Target, a GntR family transcriptional regulator from Streptomycetaceae (possibly a single domain of it): MDIDRAEPHWPQVAAEIRRRIGSGTYRAGERLPGTVALAAEFDVSQSTASRALASLRPEGLVYVVSGRGYFVSEAAG

Starting nanobody (VHH): DVQLQASGGGSVQAGGSLRLSCVASQNISSIKILGWYRQVPGSQRERVALIIVTYAFSAGSVEGRFTISRDNAKNSIYLQMNNLKPEDSAVYYCRAFNGRPYWGQGTQVTVSS

Predicted starting complex, target first:
Amino acid sequence: MDIDRAEPHWPQVAAEIRRRIGSGTYRAGERLPGTVALAAEFDVSQSTASRALASLRPEGLVYVVSGRGYFVSEAAG
Amino acid sequence: DVQLQASGGGSVQAGGSLRLSCVASQNISSIKILGWYRQVPGSQRERVALIIVTYAFSAGSVEGRFTISRDNAKNSIYLQMNNLKPEDSAVYYCRAFNGRPYWGQGTQVTVSS
């Protein structure tokens, strides 16, 4: 997935994850790719991928299960 | 509890437009996730549009024809439906997600060829 390297990276990663949830590519209750997988897909650091995922929590779009990762909220169902 | 009242359904010829409205019983400005869904008898309810905070999305099957919007001042959610097709005929439901789902009653949309 290509991002605009001249602009901040983590908001673009977050926007694409949000788009996938909004379009139904990622379904409610589904486990999202982890930071390693996202970093590889977007060619960004793991900390960038982590920040992108974390930014979606206050939106109510994702939740964290300790030891399991990020999941799509039932709000998107 | 959020109570929702959907309206704006009706009969229209293919190619026509309709605008659905959904009025909430309380201020919706703090509600981050709002949507429109539709259901035909015998099928599961299908999401056709979703708002996440300020971002609006529509389902692939209606892409480009349906636009969801919100008006926080009027406690209202809208679905603008353009270029309607017979396969869009269904009961349409609005939903607000605020810790749990709250559903409006349906409004029937019937598109004749």
């Amino acid at each position: 997935m290509d991002i605009d390297r001249a602009e901040p990276h983590w908001p673009q990663v977050a926007a694409e994850i949000r788009r996938r949830i909004g379009s139904g590519t990622y379904r409610a209750g589904e486990r999202l790719p982890g930071t390693v997988a996202l970093a590889a897909e977007f060619d960004v650091s793991q900390s960038t991928a982590s920040r992108a995922l974390a930014s979606l929590r206050p939106e109510g779009l994702v939740y964290v299960v300790s030891g399991r990762g990020y999941f799509v909220s039932e709000a998107a169902g | 509890d959020v109570q929702l009242q959907a309206s704006g359904g009706g009969s229209v010829q293919a190619g026509g437009s309709l605008r659905l409205s959904c009025v909430a019983s309380q201020n919706i400005s703090s509600i981050k996730i709002l949507g429109w869904y539709r259901q035909v008898p015998g099928s599961q309810r299908e999401r056709v549009a979703l708002i996440i905070v300020t971002y609006a999305f529509s389902a692939g099957s209606v892409e480009g024809r349906f636009t969801i919007s919100r008006d926080n001042a009027k406690n209202s959610i809208y679905l603008q439906m353009n270029n309607l097709k017979p396969e869009d005929s269904a009961v349409y439901y609005c939903r607000a997600f605020n810790g749990r789902p709250y559903w409006g009653q349906g409004t029937q949309v019937t598109v004749s060829s």

The site on the target combines helical residues (Arg18, Arg19, Ile21, Gly22, Ser23, Glu59) with loop residues (Gly24, Leu61, Glu74 to Gly77). The nanobody meets it with all three CDRs and with framework residues Tyr37 and Arg47. Numbering is sequential along each chain, not by an antibody scheme.

All structures and outcomes here are model predictions, untested by experiment. Each variant is built on and compared with the baseline, the best design up to that point.

## Variant 1

The changes are K32N+I33V+V53R+N98L. In the binder, Lys32 (CDR1) hydrogen-bonds to the backbone of target Pro58 and, like Val53 (CDR2), rests against target Glu59. Ile33 touches target Ala75, while Asn98 (CDR3) has no lasting contact.

Computed binding is essentially unchanged, and the baseline stays. Asn32 adds a bond to the Glu59 backbone and Val33 still meets Ala75. Arg53 lies against Glu59 without forming a salt bridge.

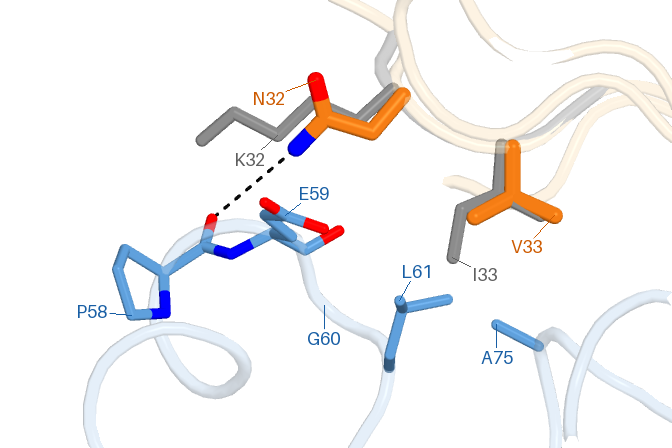
K32N and I33V near target Pro58, Glu59 and Ala75, with old side chains gray, new ones orange and target residues blue. Here and below, any dashes link polar atoms that lie close in one sampled model; the discussion ignores those that don't recur across predictions.

## Variant 2

K32N+S58A pairs the replacement of Lys32, which touches target Pro58 and Glu59, with that of CDR2 Ser58, which has no steady partner.

Predicted affinity increases, making this the baseline. Asn32 sits against Glu59 and hydrogen-bonds to its backbone, a natural role for an amide. Ala58 gains no firm contact, and neither change can be credited alone.

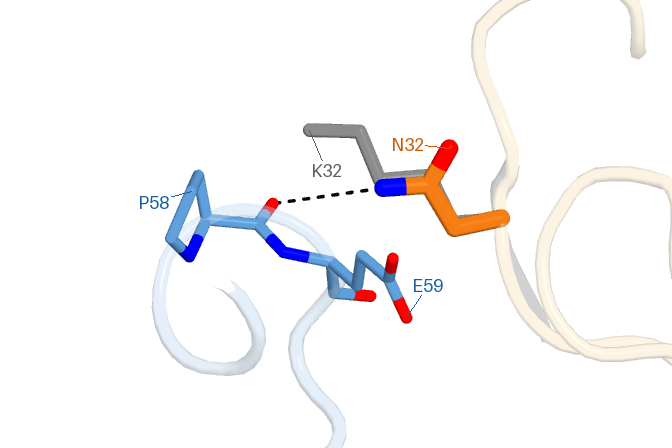
K32N beside target Pro58 and Glu59.

## Variant 3

A56G removes a methyl group from a CDR2 residue that makes no stable target contact.

The change is computed to be favorable and is kept. Gly56 has no partner either, but binder Leu50 now leans on target Ala76, while binder Ile33 loses touch with target Leu61. Glycine's backbone freedom may let the loop settle differently.

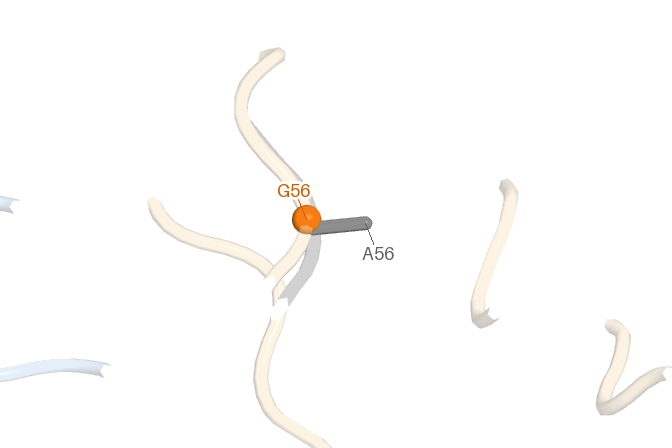
A56G, with no target residue near enough to draw.

## Variant 4

Next comes I33V+V53G+T54E+Y55D. Binder Ile33, Val53 and Tyr55 lie against target Ala75, Glu59 and Arg18, respectively; Thr54 has no steady contact.

Computed binding goes up, and all four changes carry forward. Asp55 forms a salt bridge with Arg18, which Gly53 grazes and the binder's Ile52 backbone now hydrogen-bonds. Val33 keeps Ala75, and Glu54 stays free. Binder Asn32 loses a bond to Pro58 and its packing on Glu59, and Phe57 leaves Arg18. Charge pairing plausibly helps, though this variant does not isolate it.

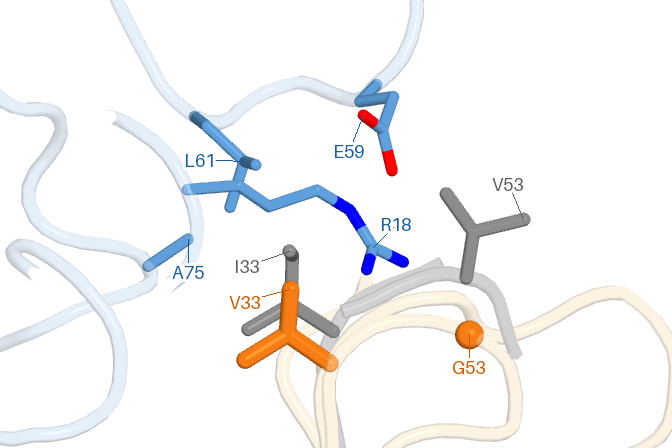
I33V and V53G among target Arg18, Glu59, Leu61 and Ala75.

## Variant 5

I52L+G53S alters neighbors in CDR2. Ile52 sits against target Arg18 and Leu61 and bonds to Arg18 through its backbone; Gly53 only brushes Arg18.

The variant comes out far behind in the prediction. Leu52 adds contact with target Ile21 and Ser53 hydrogen-bonds to Glu59, but the Ile52 backbone bond disappears, as does binder Arg47's bond to the Ile21 backbone. The new contacts may come at the cost of better-placed ones.

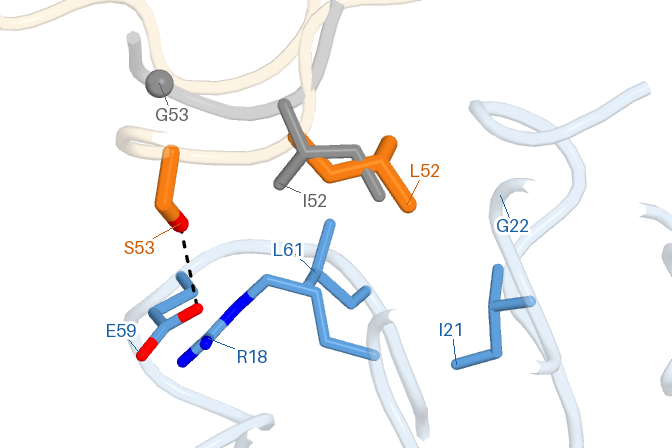
I52L and G53S with target Arg18, Ile21, Glu59 and Leu61.

## Variant 6

S30G trims a CDR1 serine that has no persistent target contact.

Predicted affinity holds about level, so the baseline stands. Gly30 also stays clear of the target, suggesting this side chain contributes little.

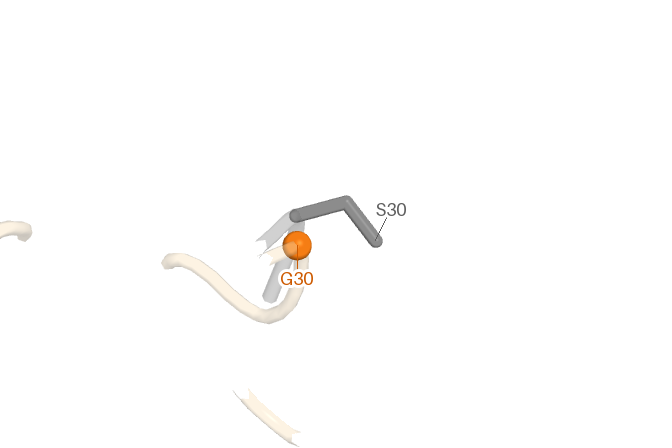
S30G, with no target residue within drawing range.

## Variant 7

N32G+R95W replaces two hydrogen-bonding residues: Asn32 bonds to the backbone of target Glu59, and CDR3 Arg95 to that of target Ala75.

This is expected to be a much weaker binder, and it cannot be placed reliably on the target. Glycine has no side chain to offer, and tryptophan lacks arginine's flexible reach; either loss could be responsible.

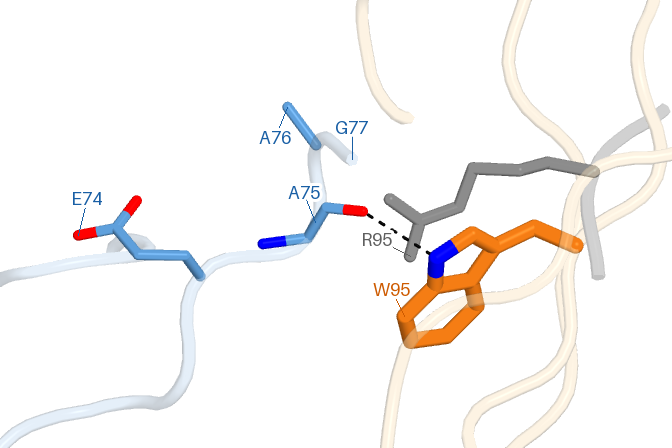
R95W near target Glu74, Ala75, Ala76 and Gly77.

## Variant 8

F57L puts an aliphatic side chain in place of the CDR2 ring that covers target Arg19 and Gly22.

Computed binding goes down sharply. The nanobody docks differently, leaving Leu57 without a steady partner. Glycine exposes the helix backbone, and a flat ring probably covers that surface better than branched leucine.

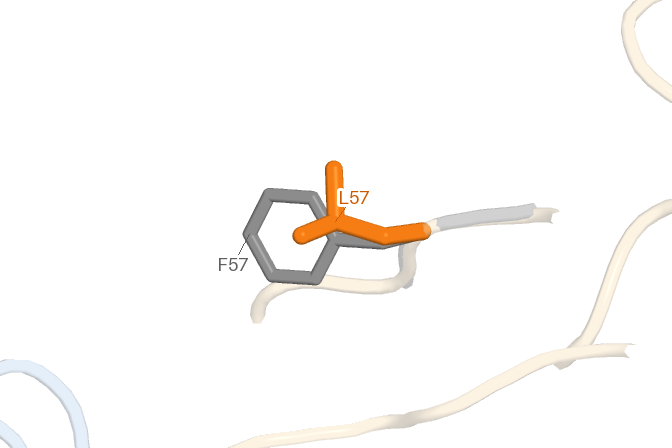
F57L in superimposed designs, with no target residue close enough to show.

## Variant 9

In N32G+D55A+F57P+A59I, the outgoing residues supply the bond to target Glu59 (Asn32), the Arg18 salt bridge (Asp55), the packing on Arg19 and Gly22 (Phe57) and a faint touch on Ser23 (Ala59).

The set is computed to be strongly unfavorable. The binding orientation changes, and none of the new residues holds a contact. Removing several anchors together probably explains this.

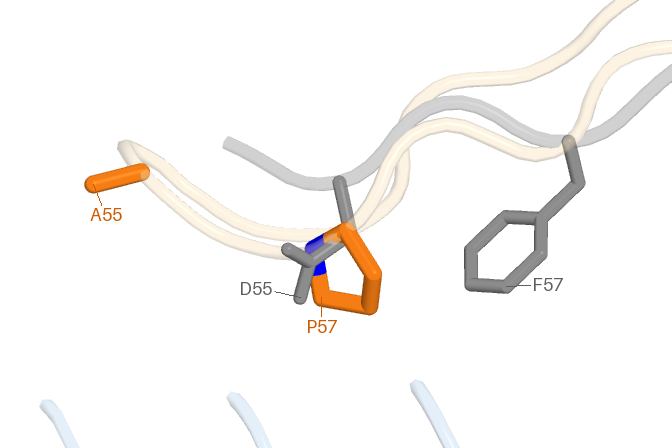
F57P and D55A in overlaid designs, with no target residue near enough to draw.

## Variant 10

L50G+F57H+A59F+R95F involves CDR2 and CDR3. Leu50 rests on target Ala76, Phe57 covers Arg19 and Gly22, Ala59 skims Ser23, and Arg95 bonds to the Ala75 backbone.

Predicted affinity decreases greatly, and no dependable binding arrangement emerges. Gly50 gives up a nonpolar side chain and Phe95 cannot donate a side-chain hydrogen bond, but individual effects cannot be separated.

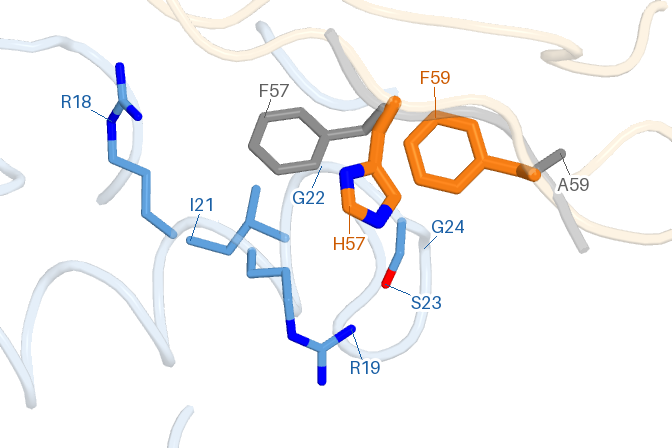
F57H and A59F laid onto the baseline pose, near target Arg18, Arg19, Gly22 and Ser23.

## Variant 11

D55Y+F57Y places tyrosines where Asp55 pairs with target Arg18 and Phe57 lies over Arg19 and Gly22.

In the prediction, this pair falls well behind. Tyr57 keeps the ring's contacts, but Tyr55 finds no stable partner, and binder Ile52 loses its backbone bond to Arg18. The weakened hold on Arg18 is a likely cause, although the added hydroxyl at 57 may also matter.

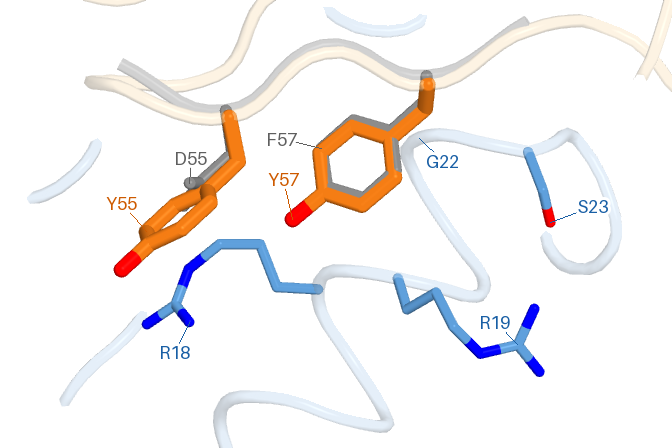
D55Y and F57Y facing target Arg18, Arg19, Gly22 and Ser23.

## Variant 12

F57I sets a beta-branched side chain where the ring meets target Arg19 and Gly22.

A much weaker binder is expected. Ile57 touches Gly22 and Ser23 but not Arg19, suggesting that hydrophobicity cannot replace the ring's shape and reach.

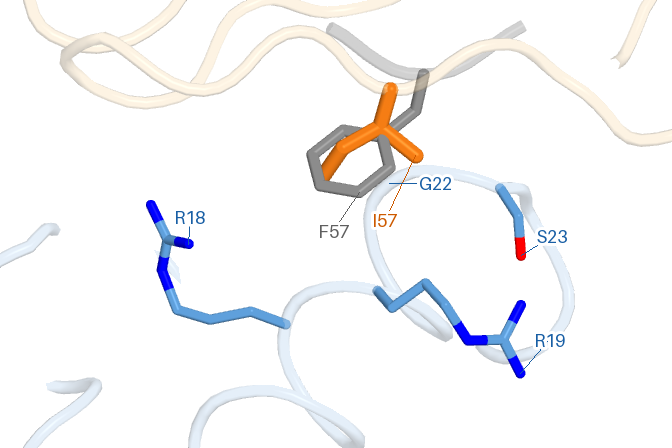
F57I alongside target Arg18, Arg19, Gly22 and Ser23.

## Variant 13

L34M exchanges a CDR1 leucine with no regular target contact for the more flexible methionine.

The variant comes out ahead in the prediction and becomes the baseline. Met34 makes no steady contact either, so the contacts do not explain the gain; packing within the nanobody is one possibility.

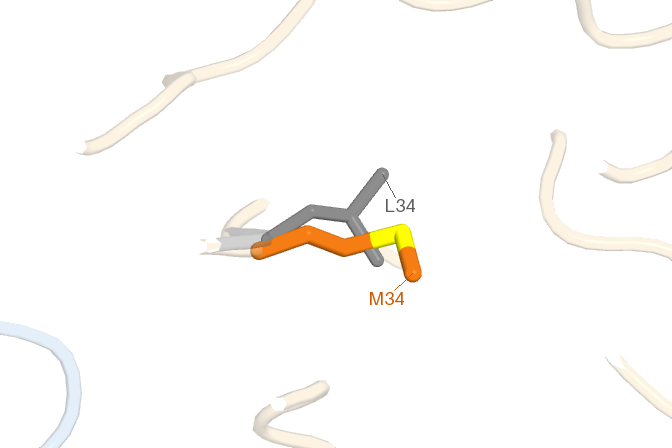
L34M, with no target residue close enough to show.

## Variant 14

N32R+F57Y+A58Y+P101A spans all three CDRs. Asn32 bonds to target Glu59, Phe57 covers Arg19 and Gly22, Ala58 grazes Ser23, and Pro101 has no fixed partner.

Computed binding goes down steeply, and the nanobody is repositioned. Arg32 forms a salt bridge with target Glu16, bonds to the Asp2 backbone and touches Gln12 and Ala15, while Tyr57 meets Pro11. The bulkier residues may not fit the original arrangement.

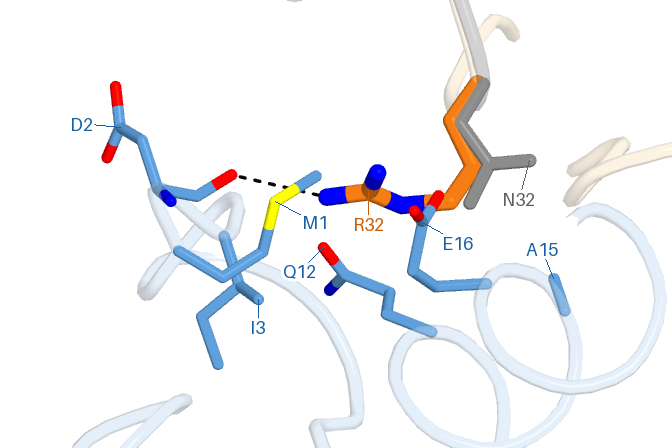
N32R in superimposed designs, with target Asp2, Gln12, Ala15 and Glu16.

## Variant 15

G53V returns the starting valine to a CDR2 position where glycine lightly touches target Arg18.

The change is computed to be highly unfavorable. Val53 and binder Asn32 both settle against target Glu59, while framework Tyr37 stops packing on target Gly77. Together with variant 5, this suggests that the present loop needs glycine's small size or flexibility, although valine and arginine served in the earlier loop.

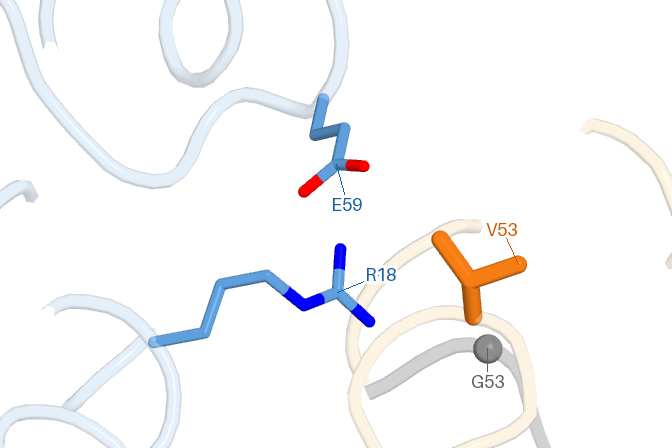
G53V with target Arg18 and Glu59.

## Variant 16

D55P+F57L replaces the salt-bridge partner of target Arg18 and the ring over Arg19 and Gly22.

Predicted affinity decreases markedly. In a shifted pose, Pro55 hardly reaches Arg18 and Leu57 lies against target Trp10 and Pro11. F57L is very costly by itself, so proline's share is uncertain.

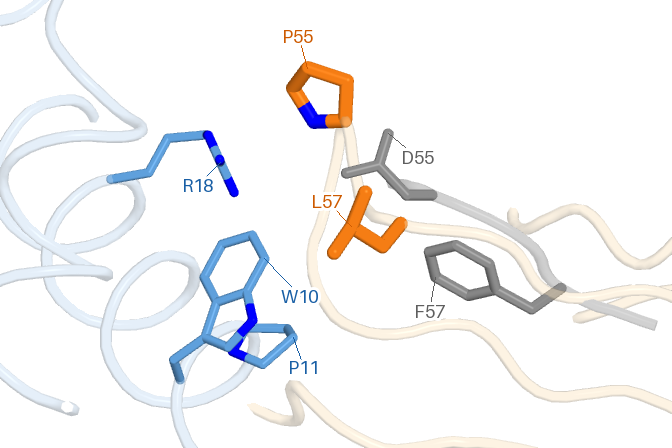
D55P and F57L in overlaid designs, near target Trp10, Pro11 and Arg18.

## Variant 17

A58L enlarges a CDR2 residue that just brushes target Ser23.

Computed binding goes down. Leu58 gains no lasting contact, and binder Tyr37 loses its packing on target Gly77. The extra bulk may nudge the nanobody out of position.

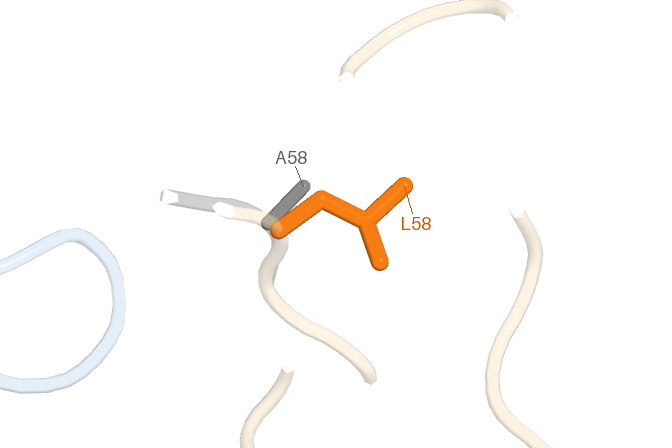
A58L, with no target residue within drawing range.

## Variant 18

F57Q puts a polar amide in place of the ring lying on target Arg19 and Gly22.

The variant is expected to be a far weaker binder. It adopts another pose, with Gln57 lacking a steady contact. Like leucine and isoleucine, glutamine probably cannot reproduce the broad aromatic face.

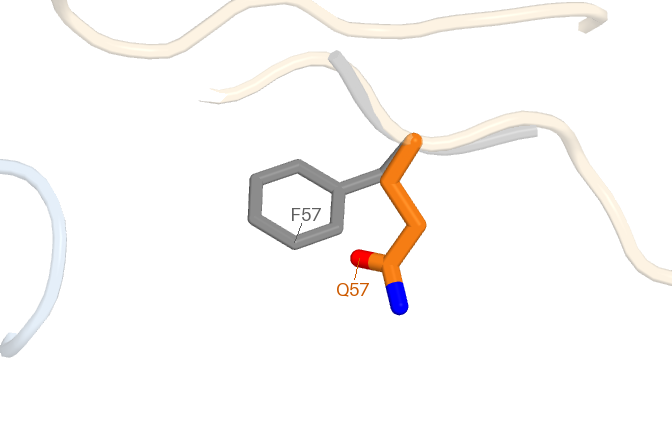
F57Q in superimposed designs, with no target residue near enough to draw.

## What this target wants

The best design is variant 13, which carries K32N+I33V+L34M+V53G+T54E+Y55D+A56G+S58A. It comes out far ahead of the start in the prediction, with a confidently modelled interface.

Final nanobody: DVQLQASGGGSVQAGGSLRLSCVASQNISSINVMGWYRQVPGSQRERVALIIGEDGFAAGSVEGRFTISRDNAKNSIYLQMNNLKPEDSAVYYCRAFNGRPYWGQGTQVTVSS

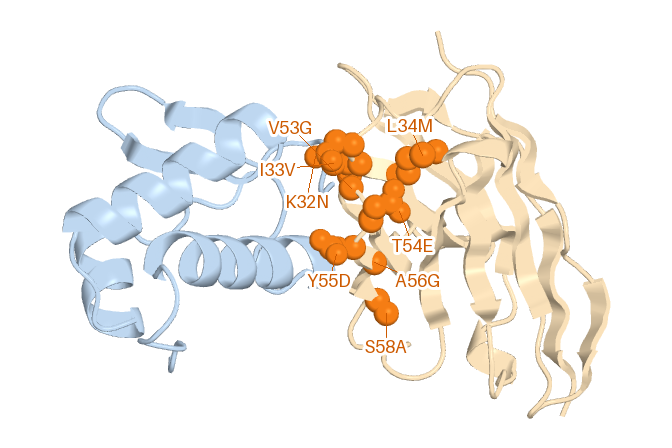
The final complex, with the target pale blue, the binder pale orange and side chains that differ from the start as orange spheres.

Along the target's helix, the predictions favor phenylalanine at binder position 57 over Arg19 and Gly22, an acidic Asp55 opposite Arg18, and Ile52 against Arg18 and Leu61 with its backbone bonded to Arg18. The evidence is clearest for Phe57, which was replaced on its own; positions 52 and 55 changed only in combinations.

Elsewhere, the favored design uses polar side chains to hydrogen-bond to the target's backbone: Asn32 to Glu59, Tyr37 to Gly77, Arg47 to Ile21, Gly22 and Ala76, and Arg95 to Glu74 and Ala75. Nonpolar Val33, Leu50 and Phe97 rest on the Glu74 to Ala76 stretch. Away from close contact, the predictions prefer glycine at 53 and 56, a small residue at 58 and methionine at 34.

They argue against nonaromatic residues at 57 and added bulk at 53 or 58, and, less directly, against giving up the Asp55 charge or Arg95. New contacts are no sure gain when they displace these anchors.